Side-chain changes in a minibinder against an actinomycete DNA primase

An arginine projects from a strand of the target, a DNA primase from Actinomycetes, into a site that also includes a glycine- and proline-rich loop and a polar loop bearing an aspartate. The binder is a 91-residue miniprotein. All structures and effects on binding described here are computed, not measured.

Target sequence, possibly one domain of the protein: MDQLGCDECGASLRLMRAGARFCSPNCRLKAHRKARRAHQLPPEMKAQRRFVRFTSRKRPITVTGRSASSTNDQTWSTHADAAASSKGEGIGYVLGAGVGCIDLDHCIRDGKVADWAQAVLDSNPNTYVEVSRSGEGLHIFGRLDEGPGRNFRDGTRAIEVYSVGRFIALTGQRFRSAPLRLAPISVPAL

Starting binder: QQQQPSSLSSPEDIEKFIRFLYQNIKNYANQVLGRAGGNPAALRAAAQATYERMRAEGRPVELDDDAQFDDAFDDPQIDPADILRLLRRMR

A model of the two together, with the target as the first chain:
């Protein structure tokens, strides 16, 4: 029977001091690094009041846990308020006002990026990229005029492009050496 | 042959167009609603611009009274109740 667990690894804290959250200094450091990564976003995004929280089913919610919408700006918050909230499973960013995203799905296996996804990355070397929640995809954020979303699948590739009316679940897991800034994005011919 | 005006002249026509997009072209509905951002005047402008673009591209549009939001919309990121409130405020 498990009672208290380490916030990072889940190991028992039964033998630790009252109020302990971590089983070791290593786990405390890992948790601290994760929290710092969650605050590292391009300033162009952090300056916008376009943040939501979201549920396990990726339904947007406010920082207080009420229903939110990717098309109702009254339900969005600053980055600071979204980061401070414990509601839901994470922070989302509502695309728009010149910030869009290329969503590359199922493009990472065993730490290796598929050739088709690498080609898209190579066309977008100067803008923010983060790893998706599953660890198998990439989100390329950048400048993109608002327009209808586009979806492309051909059995191997899964590419979606959005620029308004949708949120993207953020991870803060910056991909490789991607910059913490936004540049115009080059959308693949679909 | 469908009756398709060159512009959407009434709130009723705008509502029919949004319902049409909602049921038939989800990405266009999301774009119109996202650009509206909860503002009725912005909704009318975004709908009108999108309608004019679709007509220029020759895409078929049907403006009929029996379209319904609750039958067609399953996007977890958008609350249908917000859309209905916005449409009422637009009138």
């Amino acid at each position: 029977m498990d009672q208290l667990g380490c916030d990072e690894c889940g190991a028992s804290l039964r033998l630790m001091r009252a109020g302990a959250r971590f089983c070791s200094p290593n786990c405390r450091l890992k948790a601290h690094r994760k929290a710092r990564r969650a605050h590292q976003l391009p300033p162009e995004m952090k300056a916008q009041r376009r943040f939501v929280r979201f549920t396990s089913r990726k339904r947007p919610i406010t920082v207080t846990g009420r229903s939110a919408s990717s098309t109702n700006d009254q339900t969005w918050s600053t980055h600071a308020d979204a980061a401070a909230s414990s509601k839901g499973e994470g922070i989302g960013y509502v695309l728009g006002a010149g910030v869009g995203c290329i969503d590359l799905d199922h493009c990472i296996r065993d730490g290796k990026v598929a050739d088709w996804a690498q080609a898209v990355l190579d066309s977008n070397p100067n803008t923010y990229v983060e790893v998706s929640r599953s660890g198998e995809g990439l989100h390329i954020f950048g400048r993109l005029d608002e327009g209808p979303g586009r979806n492309f699948r051909d059995g191997t590739r899964a590419i979606e492009v959005y620029s308004v009316g949708r949120f993207i679940a953020l991870t803060g897991q910056r991909f490789r050496s991607a910059p913490l800034r936004l540049a115009p994005i080059s959308v693949p011919a679909l | 042959q469908q009756q398709q005006p060159s512009s959407l002249s009434s709130p009723e026509d705008i509502e029919k167009f949004i319902r049409f997009l909602y049921q038939n072209i989800k990405n266009y509905a999301n774009q119109v609603l996202g650009r509206a951002g909860g503002n009725p005047a912005a909704l009318r402008a975004a709908a009108q611009a999108t309608y004019e673009r679709m007509r220029a591209e020759g895409r078929p549009v049907e403006l009929d009274d029996d379209a319904q939001f609750d039958d067609a919309f399953d996007d977890p990121q958008i609350d249908p109740a917000d859309i209905l409130r916005l449409l009422r405020r637009m009138r």

Binder helix 2 carries much of the starting interface, with N27, Y28 and Q31 along target G147 to G149, L33 against target T71, and R35 paired with target E146. From a binder loop, D75 forms a salt bridge with the strand arginine, R166, and Q77 hydrogen-bonds to target S70 and the F167 backbone. Changes always refer to binder residues, and each variant is built on and compared with the best design so far.

Variant 1 combines L33F, G37Y, D75T and D79T. L33 rests on target T71 and D75 pairs with R166, while G37 and D79 only graze the target. The set is predicted to be harmful, and no reliable binding pose emerges. Losing the salt bridge is one plausible cause, since threonine has no charge.

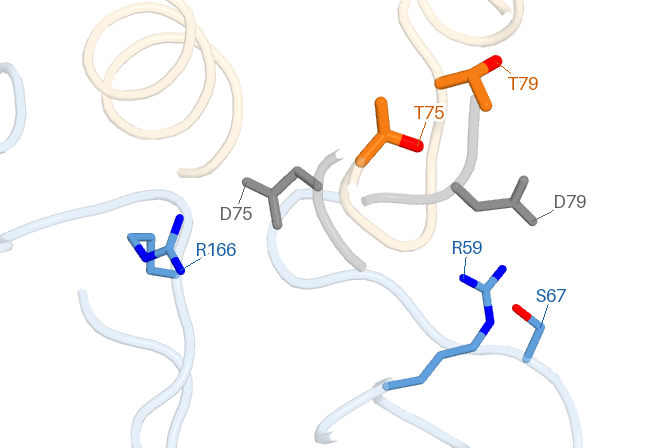
D75T and D79T overlaid on the earlier pose, with old side chains gray, new ones orange and target R59, S67 and R166 blue. These views use one predicted model apiece and draw its polar contacts as dashes; the text follows the consensus of the predictions, so the two can differ.

Variant 2 pairs L33F with D82S, at a helix 4 aspartate that brushes target S69 and N72. It is less likely to bind, by the model, which cannot place it with confidence. Phenylalanine may fit poorly against target T71, although L33F is never tested alone.

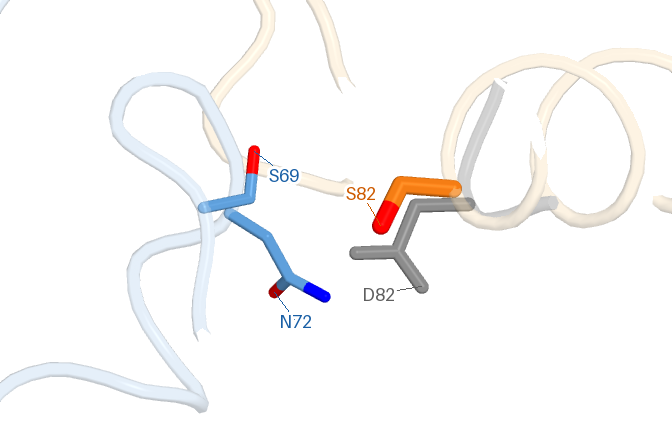
D82S overlaid on the earlier pose, with target S69 and N72.

Variant 3 carries N27S, G37N, G38Y and P76A. N27 hydrogen-bonds to target N151 and the G149 backbone, whereas the other residues, all in loops, make marginal contact. These changes are expected to reduce affinity. The pose is uncertain, but serine may be too short to preserve the asparagine's bonds.

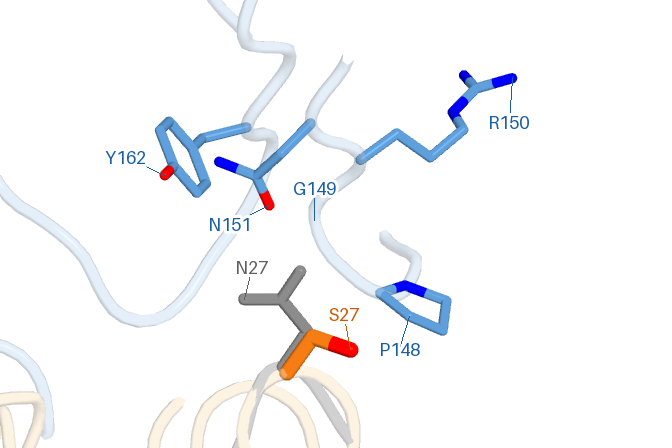
N27S overlaid on the earlier pose, with target G149, N151 and Y162.

Variant 4 introduces Q31W and G37R. Q31 lies against target G147, P148 and V164, and G37 skims target T71 and D73. The pair is predicted to be highly advantageous and is carried forward. W31 covers the same residues as the glutamine, and R37 contacts target W76 and forms a salt bridge with target D73. The broad indole probably suits the largely nonpolar patch, while arginine adds reach and a complementary charge, but their shares cannot be separated. The gain comes although R37 sits near positively charged target R50 and binder R35 loses its bridge to target E146.

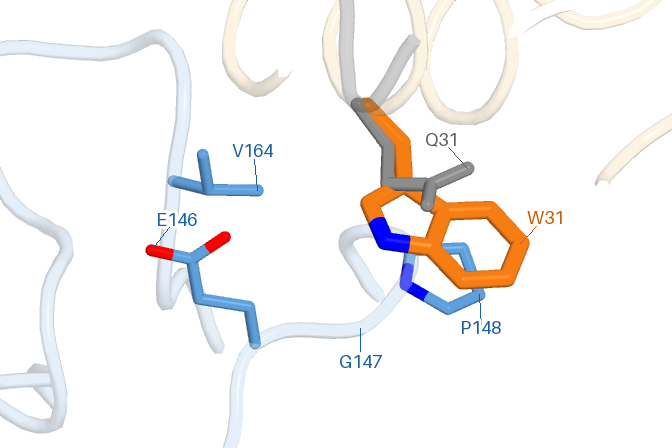
Q31W with target E146, G147, P148 and V164.

Variant 5 makes R37S, at the partner of target D73, and P76A, at the fringe of target R57 to P60. The predicted effect is deleterious. S37 hydrogen-bonds to the side chain and backbone of target D73, and A76 meets target R59. These contacts apparently do not replace the salt bridge and the contact with target W76, and removing proline may also loosen the binder loop.

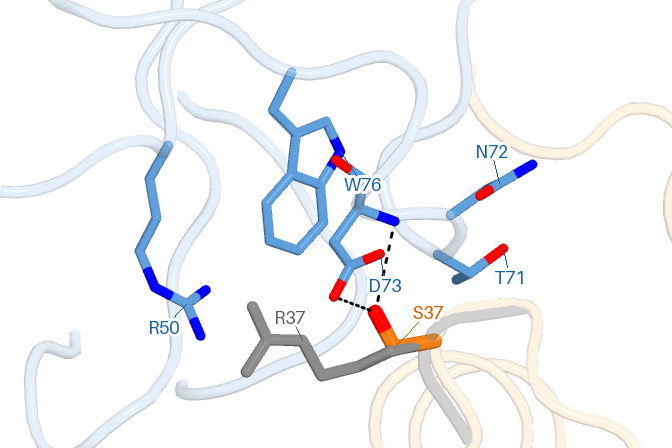
R37S with target R50, D73 and W76.

Variant 6 contains K26R, G38Y, D75L and I78M. G38 now shares a backbone hydrogen bond with target T71, D75 pairs with target R166, and K26 and I78 have no lasting contact. The model finds this variant much less likely to bind and gives no dependable pose. Leucine cannot offset the arginine's charge, and tyrosine may disfavor a backbone shape that glycine allows.

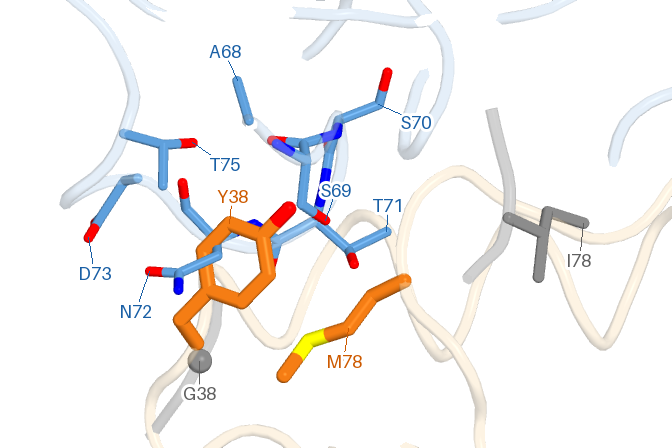
G38Y and I78M overlaid on the earlier pose, with target A68 to D73.

Variant 7 brings together N27P, W31R, G34F and R37S. N27 and W31 engage the target loop around P148, G34 lies just off target T71, V164 and G165, and R37 pairs with target D73. The combination is predicted to be severely damaging, and its placement is unreliable. Among several possible causes, proline could distort helix 2 and phenylalanine could crowd the interface.

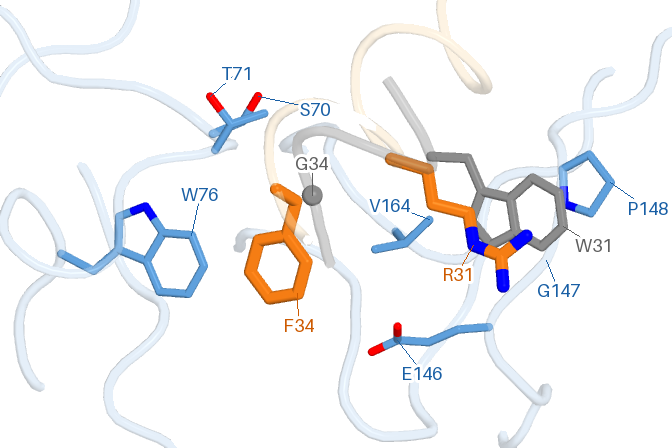
W31R and G34F with target T71, P148 and V164.

Variant 8 applies L33P and R37K to the residues facing target T71 and D73, respectively. Affinity is expected to fall sharply, and the complex is poorly defined. Because lysine keeps the positive charge, disruption of helix 2 by proline seems the likelier cause, though lysine may also be a poor substitute here.

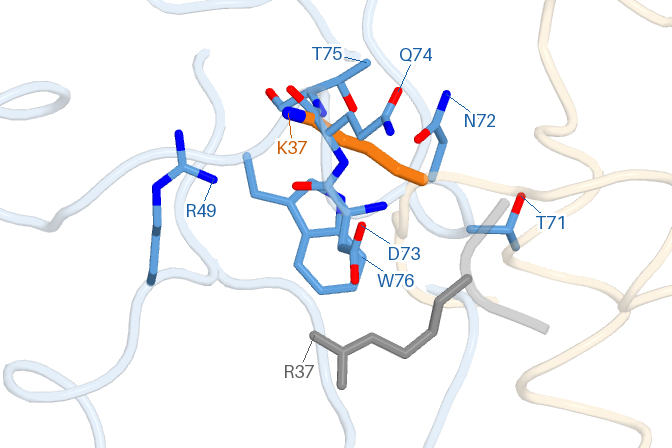
R37K overlaid on the earlier pose, with target T71, D73 and W76.

Variant 9 comprises W31M, Q77V, I78Y and D79L. W31 covers the patch around target P148, Q77 hydrogen-bonds to target S70 and the F167 backbone, and I78 and D79 have little or no contact. The changes are predicted to be very harmful, leaving no trustworthy pose. Valine's side chain cannot form hydrogen bonds and methionine lacks a flat ring, and either loss could matter.

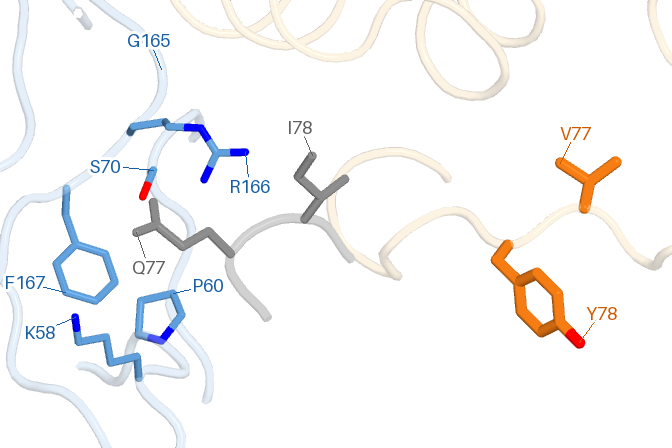
Q77V and I78Y overlaid on the earlier pose, with target S70, R166 and F167.

Variant 10 alters neighbors in helix 2 with N30L and W31R. N30 lightly touches target T71 and V164 to R166, and W31 rests on target G147, P148 and V164. Binding becomes far less likely, by the model. Yet R31 touches the same residues, L30 meets target R166, and binder R35 regains its bridge to target E146. The contacts alone do not explain the drop, but a charged side chain may be costly on that nonpolar patch.

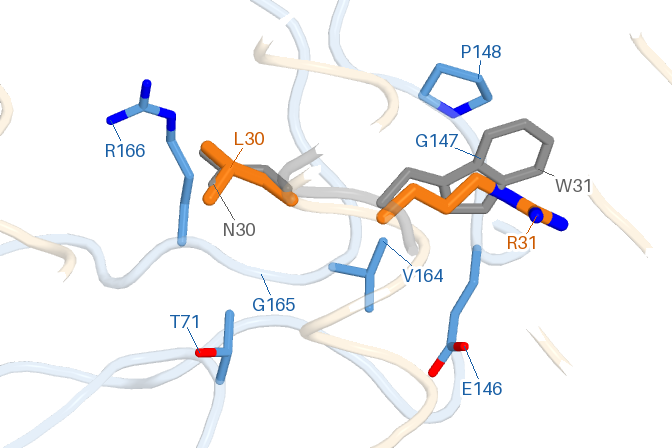
W31R and N30L with target E146, P148, V164 and R166.

Variant 11 has Y28F, L33I, G38S and D82K. Y28 touches target P148, L33 and G38 engage target T71, and D82 grazes target S69. Together they are predicted to be strongly deleterious, with no well-defined pose. Branching close to the helix backbone in isoleucine, loss of glycine's flexibility or the charge reversal could each contribute.

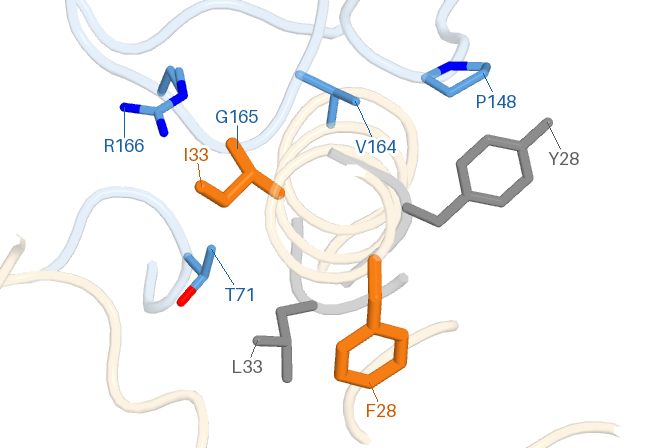
Y28F and L33I overlaid on the earlier pose, with target T71 and P148.

Variant 12 combines Y28W, beside target P148, with N30D, at the edge of target R166. The pair is expected to reduce affinity. W28 keeps the proline contact and D30 gains a salt bridge with target R166, so the contacts offer no clear explanation. Since binder D75 already pairs with that arginine, another carboxylate may not repay the cost of shedding its water.

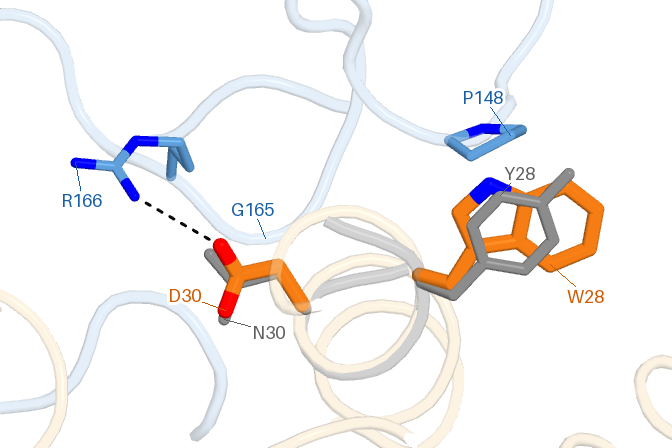
N30D and Y28W with target P148, G165 and R166.

Variant 13 introduces K26R, N27S, R37V and D82V. N27 bonds to target G149 and N151, R37 engages target D73 and W76, and K26 and D82 are peripheral. A large loss of affinity is predicted, and the binder's position is uncertain. The shorter side chains at 27 and 37 probably give up polar contacts at both ends of helix 2.

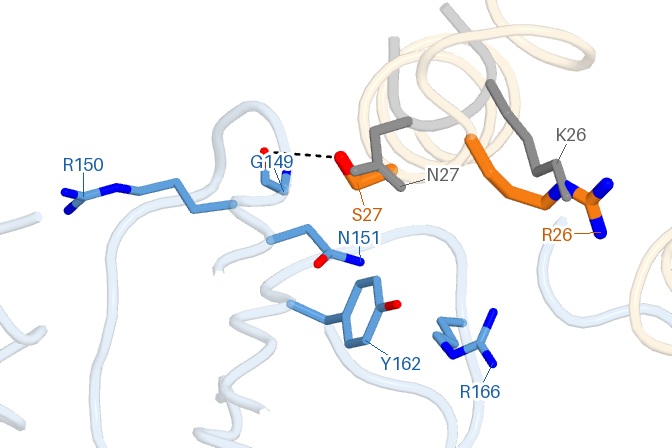
N27S and K26R with target G149, N151 and R166.

Variant 14 restores the starting glutamine over target P148 with W31Q and adds P76W at the margin of target R57 to P60. It is much less likely to bind, by the model, and lacks a convincing pose. This fits a role for the indole at 31, although replacing the loop proline with a bulky residue could also be responsible.

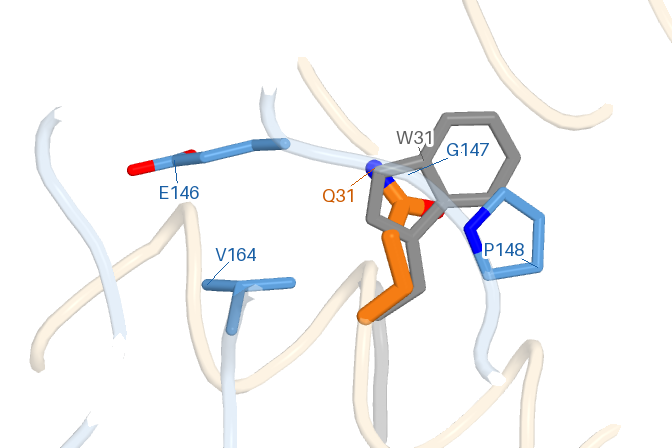
W31Q with target E146, G147, P148 and V164.

Variant 15 makes I25E and A67L in loops, A29L in helix 2 and E52Q in helix 3. None of the old residues consistently touches the target. The set is predicted to be beneficial and is carried forward. The new side chains also stay off the interface, but binder N30 now rests against target R166. The effect is presumably indirect, perhaps through the positioning of helix 2, and cannot be assigned to one change.

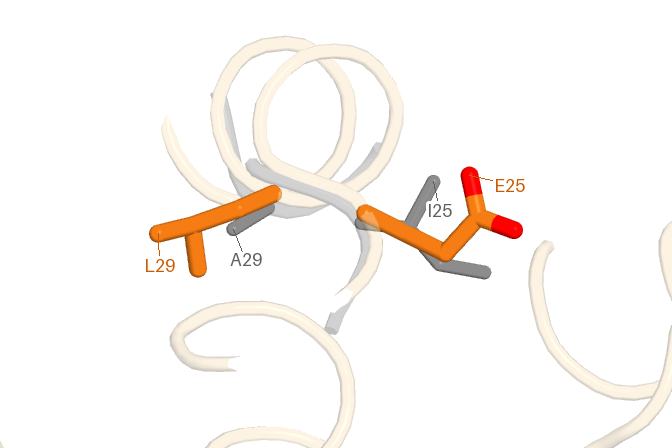
I25E and A29L, with no target residue near enough to be drawn.

Variant 16 places Y51F in helix 3 and L63F in a loop, again at residues without stable target contact. The predicted effect is about neutral, and the changes are not kept. Neither phenylalanine engages the target, which may explain why they are tolerated.

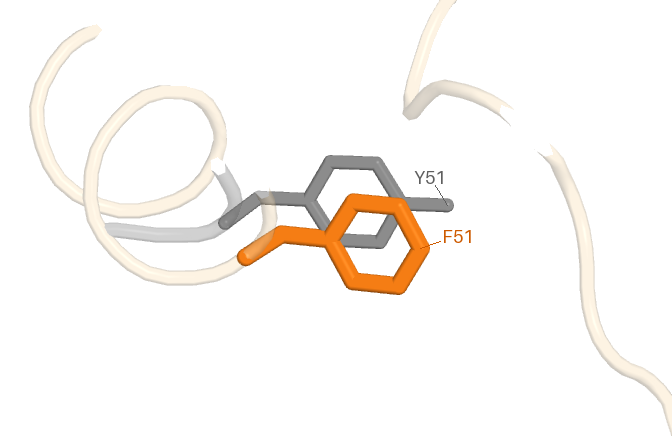
Y51F, with no target residue near enough to be drawn.

Variant 17 carries N27Y and Y28M. N27 hydrogen-bonds to target N151 and the G149 backbone, and Y28 leans on target P148. These changes are predicted to be harmful. Y27 contacts target G149, N151 and Y162 and hydrogen-bonds to N151 and E160, M28 stays on target P148, and binder W31 reaches target E146. The added contacts may not make up for the lost backbone bond to G149 or the missing ring at binder position 28.

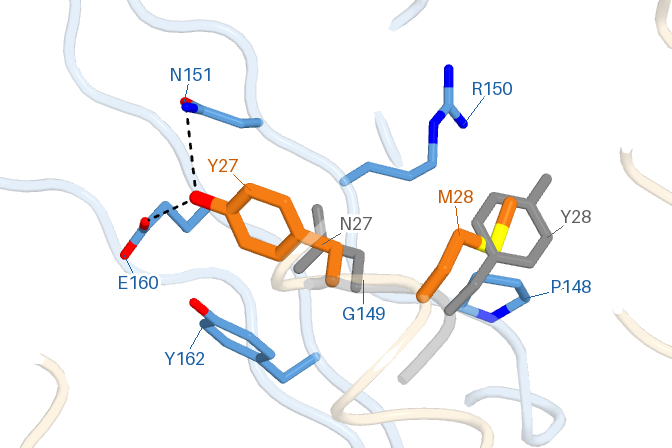
N27Y and Y28M with target P148, G149, N151, E160 and Y162.

The best design overall is variant 15, which carries I25E, A29L, Q31W, G37R, E52Q and A67L. Its interface is confidently modelled, and it is predicted to be far more likely to bind than the starting design.

Final binder: QQQQPSSLSSPEDIEKFIRFLYQNEKNYLNWVLGRARGNPAALRAAAQATYQRMRAEGRPVELDDDLQFDDAFDDPQIDPADILRLLRRMR

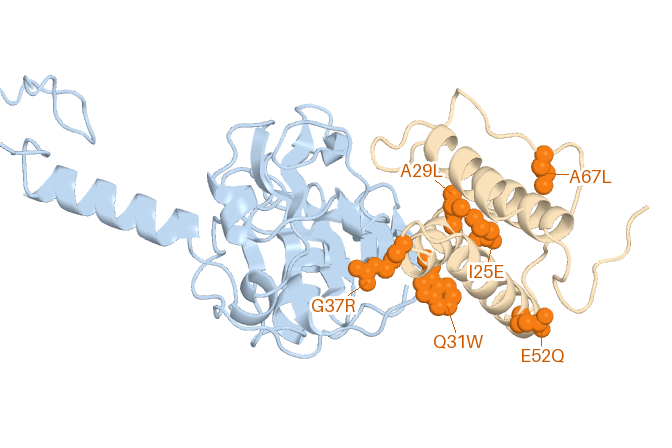
The final complex, with the target pale blue, the binder pale orange and side chains that differ from the start as orange spheres.

For this target, the predictions favor a broad aromatic side chain at binder position 31, over target G147, P148 and V164, together with arginine at 37, against target D73 and W76. They also favor keeping asparagine at 27 for target G149 and N151, tyrosine at 28 for P148, and leucine at 33 and glycine at 38 for T71. Target R166 and F167 are best met by binder D75 and Q77, with a neutral asparagine at 30. Changes away from the interface can help as well. The predictions disfavor designs with proline in helix 2, arginine at 31, aspartate at 30, shorter side chains at 27 or 37, or no charge at 75, and added contacts do not by themselves signal an improvement. Because every variant combines changes, each preference at a single position remains an inference.